Side-chain changes in a nanobody against a heavy metal-associated domain

The target is a heavy metal-associated domain-containing protein from Comamonadaceae: MKSVILKVEGMSCNGCAERIRAGVVAQPGVQNANVSFDQGQARVLYDQQATDESRLVDAVEKLGFRVVSRTAL

The starting binder is a nanobody: QVQLQESGGGLVQPGGSLRLSCAASGDLSNIIMTGWYRQAPGHQRELVAVKSSDGKTGYTESVKGRFTISRDNARKMVYLQMNSLKPEDTAVYYCNAVRFTRTGGIREWYDYWGQGTQVTVSS

Structure prediction before any mutation:
């Protein structure tokens, strides 16, 4: 299991944060996500054998948001 | 619950150093990461540094090579060593702890925050 913290631009409300969370947890290999509108960030816990950071970034960006940085753990 | 208390902030000249401390108390079970965030007036609180329970670290790009997060599990302390400080590092710095639990299939994230300590970098 690995974690990544994504800095996300384009969240205008808590509804945006929930859309990101729901879309990310639907990805294969994602165990959970915590998305904060106030901080403009998404924390994602995932199985590195099933997915990777680039796929998670793509999932967020396909929802119409921009990932401007990532911090891997 | 978790209580976090920061200390070690202050006024420092550009190029200087400070070491922030965060004392943790309470129920520390299932804390999966600890870290430091900062907030300047008119800005969102932003990630500075994070350390996972298994010892991996991450830093925001603007502080890489200058800041170091460390943890003393026996003393329940988290530290942020800040070197080569710049005026843009001026902010209130907050200690953060994250609990993640999976009980009966229910997955819950909890954030705990300290009160903050002011760091001012000014000549």
């Amino acid at each position: 299991m690995k974690s990544v913290i994504l800095k996300v631009e384009g969240m205008s409300c808590n509804g945006c944060a929930e859309r990101i969370r729901a879309g990310v947890v639907a990805q294969p290999g994602v165990q959970n996500a915590n998305v904060s509108f106030d901080q403009g960030q998404a924390r994602v816990l995932y199985d590195q054998q099933a997915t990777d950071e680039s796929r998670l970034v793509d999932a967020v960006e396909k929802l119409g948001f921009r990932v401007v940085s990532r911090t891997a753990l | 619950q978790v209580q976090l208390q920061e200390s070690g902030g202050g006024l420092v000249q550009p190029g200087g150093s400070l070491r922030l401390s965060c004392a943790a108390s309470g129920d520390l079970s299932n804390i999966i990461m600890t870290g430091w965030y900062r907030q300047a007036p008119g800005h969102q609180r932003e990630l500075v540094a994070v350390k996972s329970s298994d010892g991996k670290t991450g830093y925001t790009e603007s502080v890489k090579g200058r800041f170091t997060i460390s943890r003393d599990n026996a003393r329940k302390m988290v530290y942020l060593q800040m070197n080569s400080l710049k005026p843009e590092d001026t902010a209130v710095y907050y200690c953060n702890a994250v609990r993640f639990t999976r009980t009966g299939g229910i997955r819950e994230w909890y954030d705990y925050w300290g009160q903050g300590t002011q760091v001012t970098v000014s000549s």

Every structure and binding effect described here is predicted by computer, and none is measured in a laboratory. Residues are numbered sequentially along each chain, without an antibody numbering scheme.

The site lies mostly on the target's strands. At one side, the binder's Met33, Leu47, Val50 and Lys56 cover a largely nonpolar patch formed by target Ile5, Thr71 and Leu73. From the binder's CDR3 loop, Phe100 rests on target Asn32 and Leu45, Trp109 lies across target Ala33, Asn34 and Arg43, and Asp111 forms a salt bridge with that arginine. In the framework, Tyr37 hydrogen-bonds to target Gln41 and Arg43, Gln44 bonds to target Lys7, and Trp113 leans on target Gln39. Each mutant is made from the running best and compared with it, beginning with this design.

R102Y is expected to make little difference and is not kept. The CDR3 arginine only grazes target Gln31, and the tyrosine finds no lasting partner, so little is lost or gained.

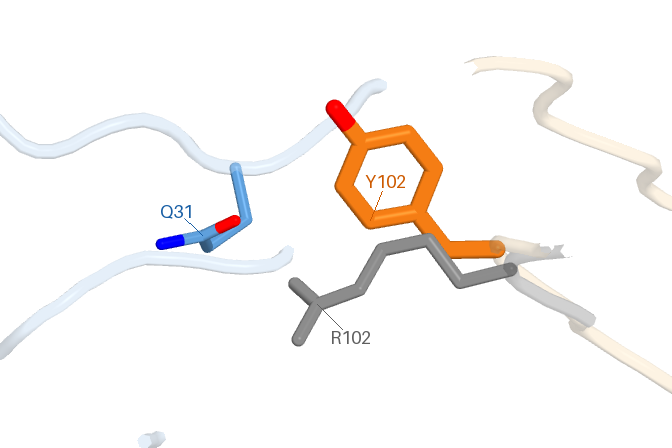
R102Y beside target Gln31, with the old side chain in gray, the new one in orange and the target in blue. The close-ups each come from a single predicted structure, whose polar contacts are dashed; some don't hold up in repeat predictions, and the text doesn't count them.

V50Y is expected to hurt badly. Val50, in CDR2, sits against target Ile5 and Leu73, while the mutant has no reliable placement on the target. A small branched side chain suits these aliphatic neighbors, and a phenol ring probably needs more room than they leave.

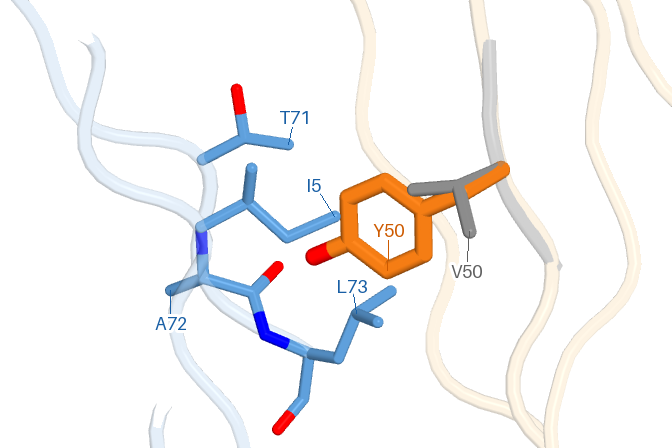
V50Y overlaid on the earlier pose, with target Ile5, Thr71, Ala72 and Leu73.

The pair F100E/W109F is also expected to hurt greatly. Binder Phe100 and Trp109 together cover target Asn32 through Asn34, Arg43 and Leu45, and the binding mode becomes uncertain when both change. A charge beside a leucine and a smaller ring are both plausible costs, which this mutant cannot separate.

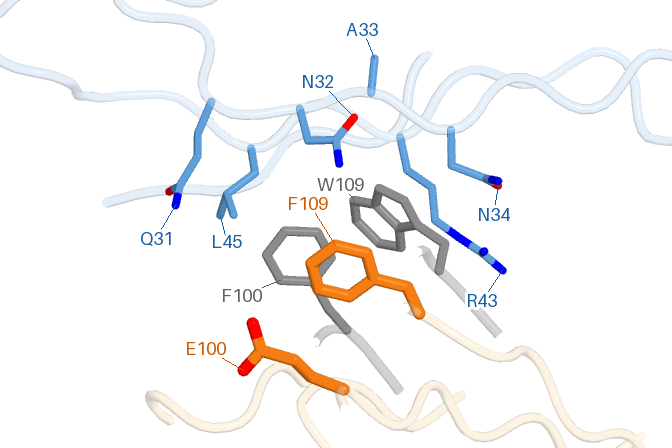
F100E/W109F overlaid on the earlier pose, with target Gln31 through Asn34, Arg43 and Leu45.

With G58S/F100Y, predicted binding falls steeply. Gly58 in CDR2 skims target Thr71, Ala72 and Leu73, while binder Phe100 meets target Asn32 and Leu45. Each change adds a hydroxyl and some bulk where space may be short, but the mutant's placement is too uncertain to show which matters.

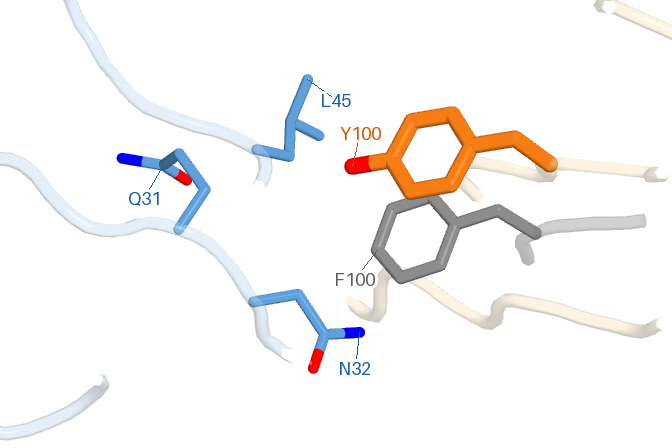
F100Y with target Gln31, Asn32 and Leu45.

S52R/G58S is expected to hurt severely. Binder Ser52 has no stable target contact to lose, and Gly58 only brushes the target's terminal residues, yet no dependable complex emerges. The long, charged arginine may intrude, or CDR2 may need the small size and backbone freedom of its glycine.

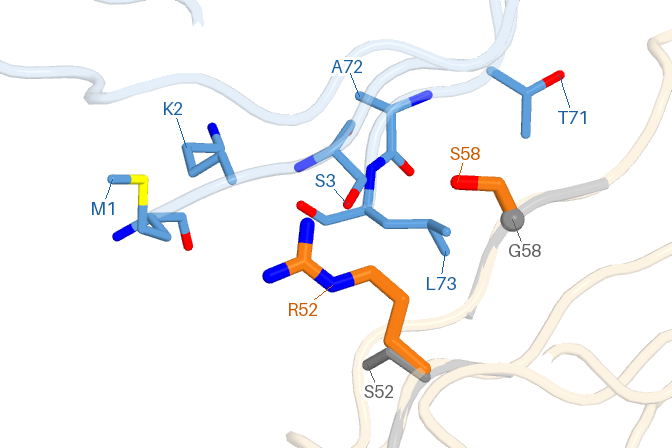
S52R/G58S overlaid on the earlier pose, with target Met1 through Ser3 and Thr71 through Leu73.

Combining S52N/W109M is expected to hurt a great deal. Binder Ser52 again has no firm partner, but Trp109 spreads a flat ring over target Ala33, Asn34 and Arg43. A flexible methionine probably cannot replace that surface, although the uncertain pose and the second change leave the cause open.

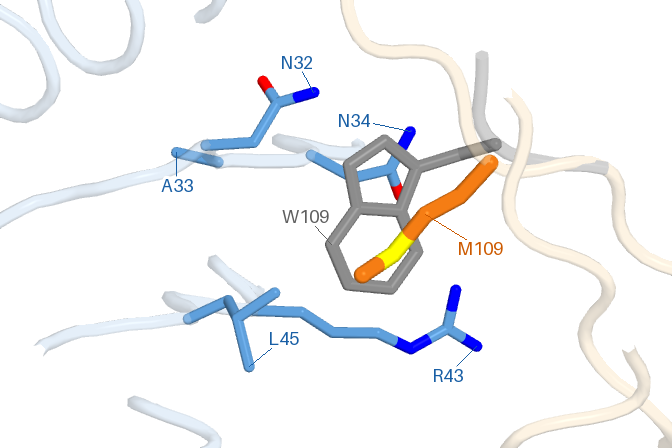
W109M overlaid on the earlier pose, with target Asn32, Ala33, Asn34, Arg43 and Leu45.

R107V/W109F is expected to hurt, though less drastically. Arg107 in CDR3 makes only glancing contact with target Gln31 and Asn32, so shrinking the well-packed Trp109 is the likelier cost. The mutant has no well-defined pose, and the valine's own effect is unknown.

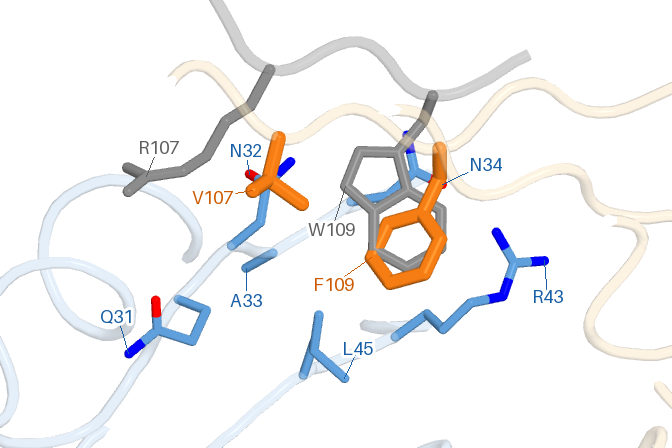
R107V/W109F with target Gln31 through Asn34, Arg43 and Leu45.

For S52M/G58N, a large loss of binding is predicted. Neither original CDR2 residue presses firmly on the target, but replacing them leaves the binder without a clear position. As with serine, asparagine at 58 may crowd target Thr71 through Leu73 or alter the local backbone, and the methionine could contribute too.

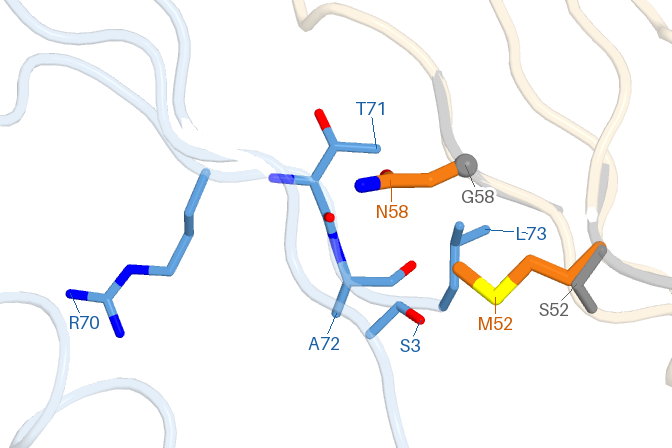
S52M/G58N overlaid on the earlier pose, with target Ser3 and Arg70 through Leu73.

Y59N/N96W is expected to hurt heavily. Binder Tyr59 lightly touches target Thr71, and Asn96, at the base of CDR3, just reaches target Arg43. The mutant cannot be placed reliably. One possibility is that the bulky tryptophan disturbs Arg43, which the binder's Tyr37, Trp109 and Asp111 all engage.

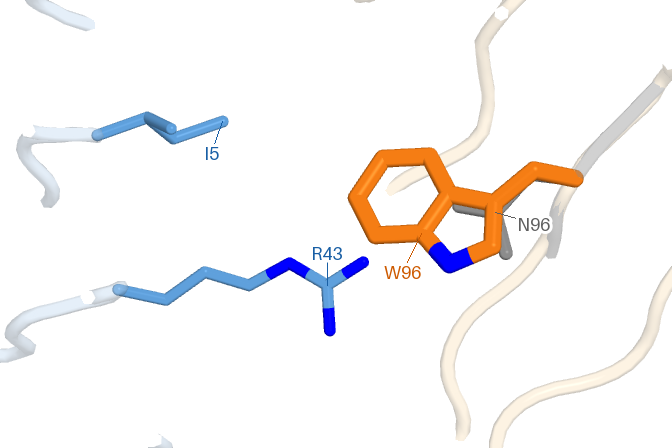
N96W overlaid on the earlier pose, with target Ile5 and Arg43.

On its own, G58Y is expected to hurt badly. The glycine's faint contact with target Thr71, Ala72 and Leu73 gives way to an ill-defined complex. This isolates position 58 and agrees with the serine and asparagine mutants: lacking a side chain may be what lets this part of the binder approach the target.

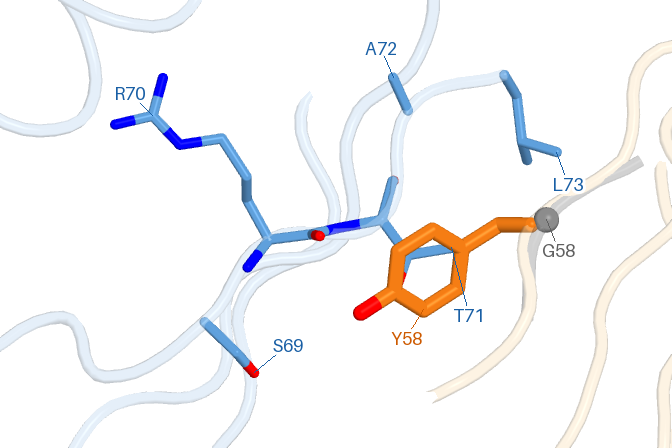
G58Y overlaid on the earlier pose, with target Ser69 through Leu73.

V50F/R107L brings another steep drop in predicted binding. Binder Val50's packing against target Ile5 and Leu73 seems more to lose than Arg107's light touch on target Gln31 and Asn32. No trustworthy pose confirms this, but the result echoes V50Y and suggests that a ring fits poorly even without a hydroxyl.

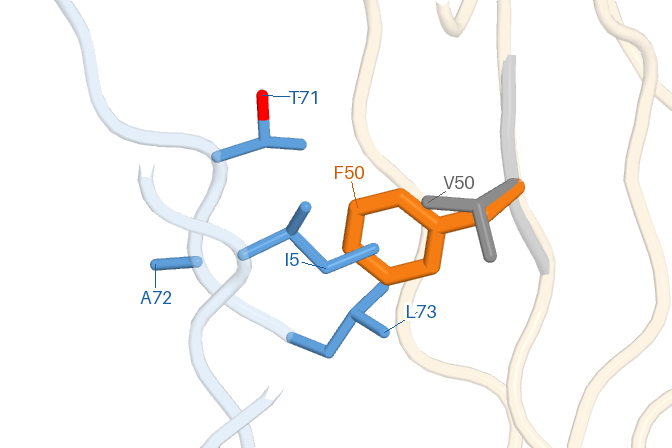
V50F overlaid on the earlier pose, with target Ile5, Thr71, Ala72 and Leu73.

R102P is expected to help greatly, and it becomes the running best. Proline gives up the arginine's slight contact with target Gln31 and makes no lasting one itself. The gains appear elsewhere: binder Glu46 forms a salt bridge with target Lys7, and binder Val98 settles against target Arg43. Since tyrosine made little difference here, removing the charge is unlikely to be the whole explanation. Proline restricts the backbone and may favor a CDR3 shape that seats the binder better.

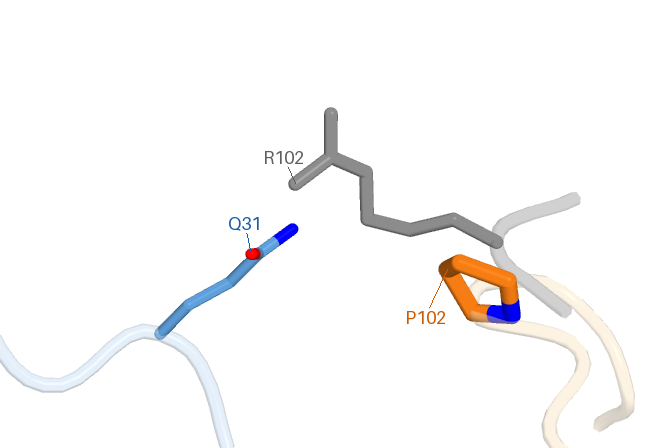
R102P with target Gln31.

Adding T57R is expected to leave binding about the same, so it is dropped. Threonine and arginine at this CDR2 position both just skim target Ala72 and Leu73, and the new charge gains no salt bridge.

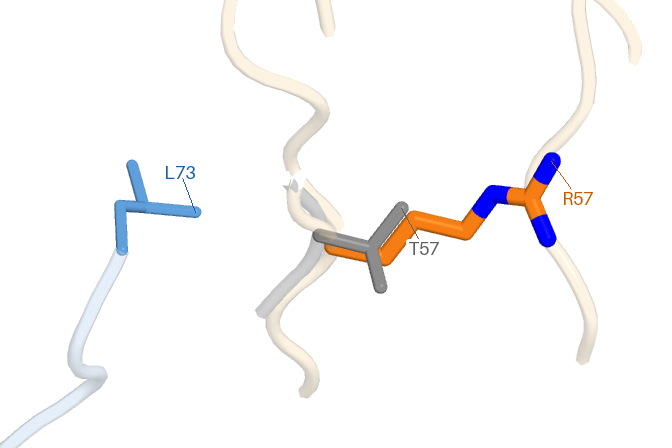
T57R with target Leu73.

T57A/Y59H is expected to help, and both changes join Pro102 in the running best. Binder Ala57 grazes target Ala72 and Leu73 as threonine did, and His59 keeps tyrosine's light contact with target Thr71. Both side chains are smaller, but the contacts do not explain the gain, and neither change can be credited alone.

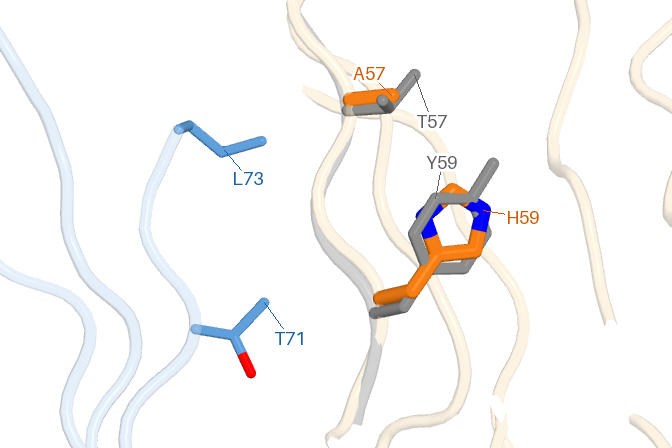
T57A/Y59H with target Thr71 and Leu73.

W109L is expected to hurt severely. In the running best, binder Trp109 lies against target Asn32, Ala33, Asn34, Arg43 and Leu45, with hydrogen bonds to Asn32 and the backbone of Ala33. Leucine keeps the nonpolar character but has neither the broad face nor the ring NH, which may be why the complex loses definition.

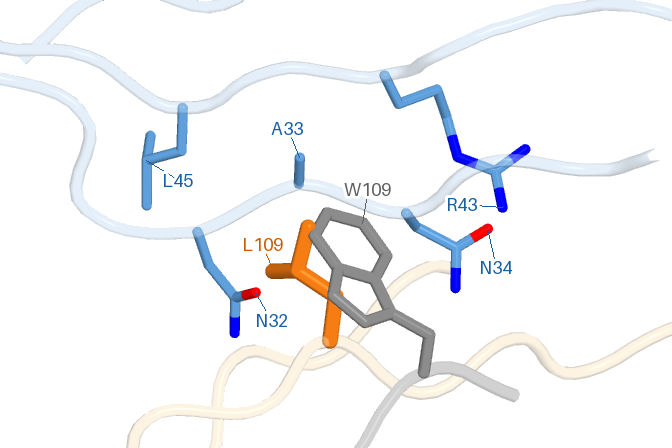
W109L with target Asn32, Ala33, Asn34, Arg43 and Leu45.

Made alone, W109F is likewise expected to hurt greatly. The tryptophan's packing and hydrogen bonds around target Asn32 and Ala33 give way to an uncertain pose. Aromatic character is apparently not enough, and the site seems to favor the indole's size, its hydrogen-bond donor, or both.

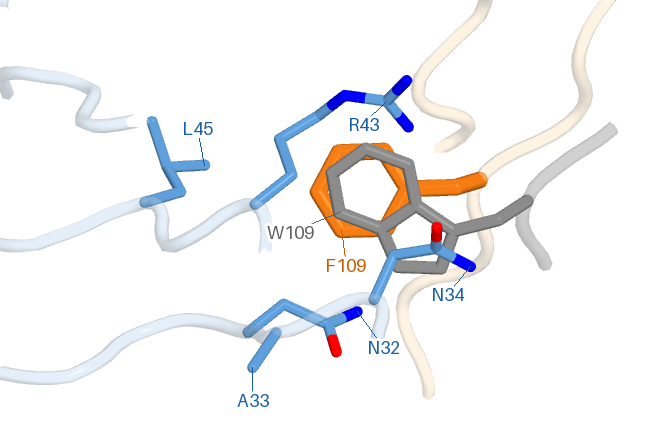
W109F with target Asn32, Ala33, Asn34, Arg43 and Leu45.

V50I is expected to hurt sharply. Binder Ile50 still rests against target Ile5 and Leu73, just as valine does, so the contacts do not account for the loss. Together with the tyrosine and phenylalanine mutants, it suggests a space so snug that even one extra carbon is costly.

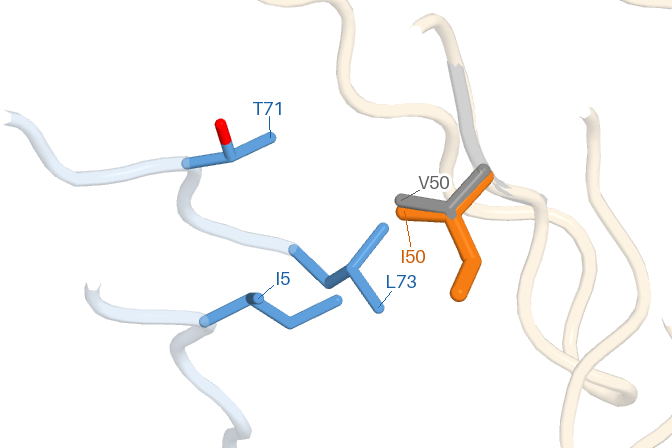
V50I with target Ile5, Thr71 and Leu73.

P102Q/R107S is expected to help and becomes the running best. Neither Pro102 nor Arg107 holds a stable target contact beforehand. Now binder Ser107 hydrogen-bonds to target Asn32 and Gln102 brushes target Gln31 and Asn32, while binder Glu108 loses its own bond to Asn32. Neutral polar groups plausibly suit this amide-rich edge, though the two changes cannot be judged separately. Proline is evidently not essential at 102, at least alongside Ser107.

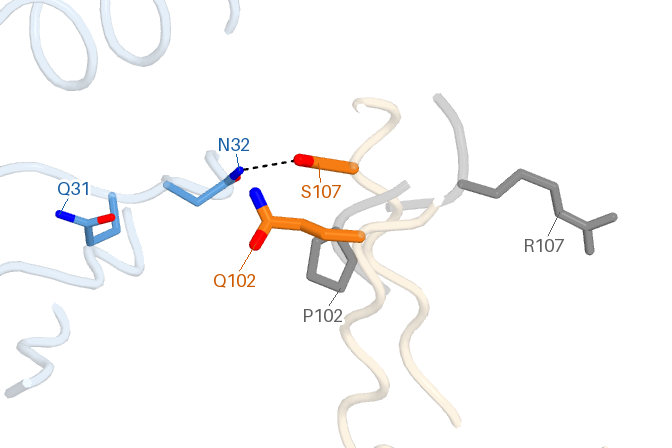
P102Q/R107S with target Gln31 and Asn32, the previous binder overlaid on the new pose.

The overall best design carries T57A/Y59H/R102Q/R107S. Its interface is modelled with confidence, and it is predicted to bind far better than the start: QVQLQESGGGLVQPGGSLRLSCAASGDLSNIIMTGWYRQAPGHQRELVAVKSSDGKAGHTESVKGRFTISRDNARKMVYLQMNSLKPEDTAVYYCNAVRFTQTGGISEWYDYWGQGTQVTVSS

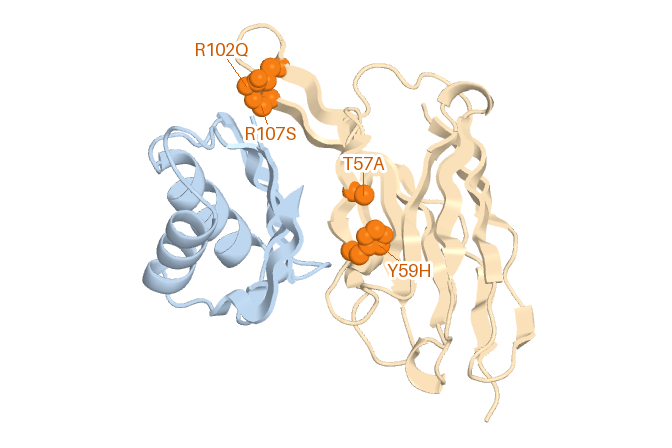
The whole final complex, with the target in pale blue, the binder in pale orange and the side chains that differ from the start as orange spheres.

Against this target, the predictions favor keeping tryptophan at binder position 109, across target Asn32 through Asn34, Arg43 and Leu45, and valine at 50, against target Ile5 and Leu73. They favor glycine at 58 and probably phenylalanine at 100, although the latter is changed only in pairs. Binder Tyr37, Gln44 and Asp111 supply polar partners for target Gln41, Lys7 and Arg43, while binder Met33, Leu47 and Trp113 add packing. These contacts are present at both start and finish, but no mutant tests them.

The predicted gains come from the margins of the interface: smaller side chains at 57 and 59 together, and either proline at 102 or glutamine there paired with a hydrogen-bonding serine at 107. The predictions argue against enlarging Val50, shrinking Trp109 or giving Gly58 a side chain, even when the replacement looks chemically conservative.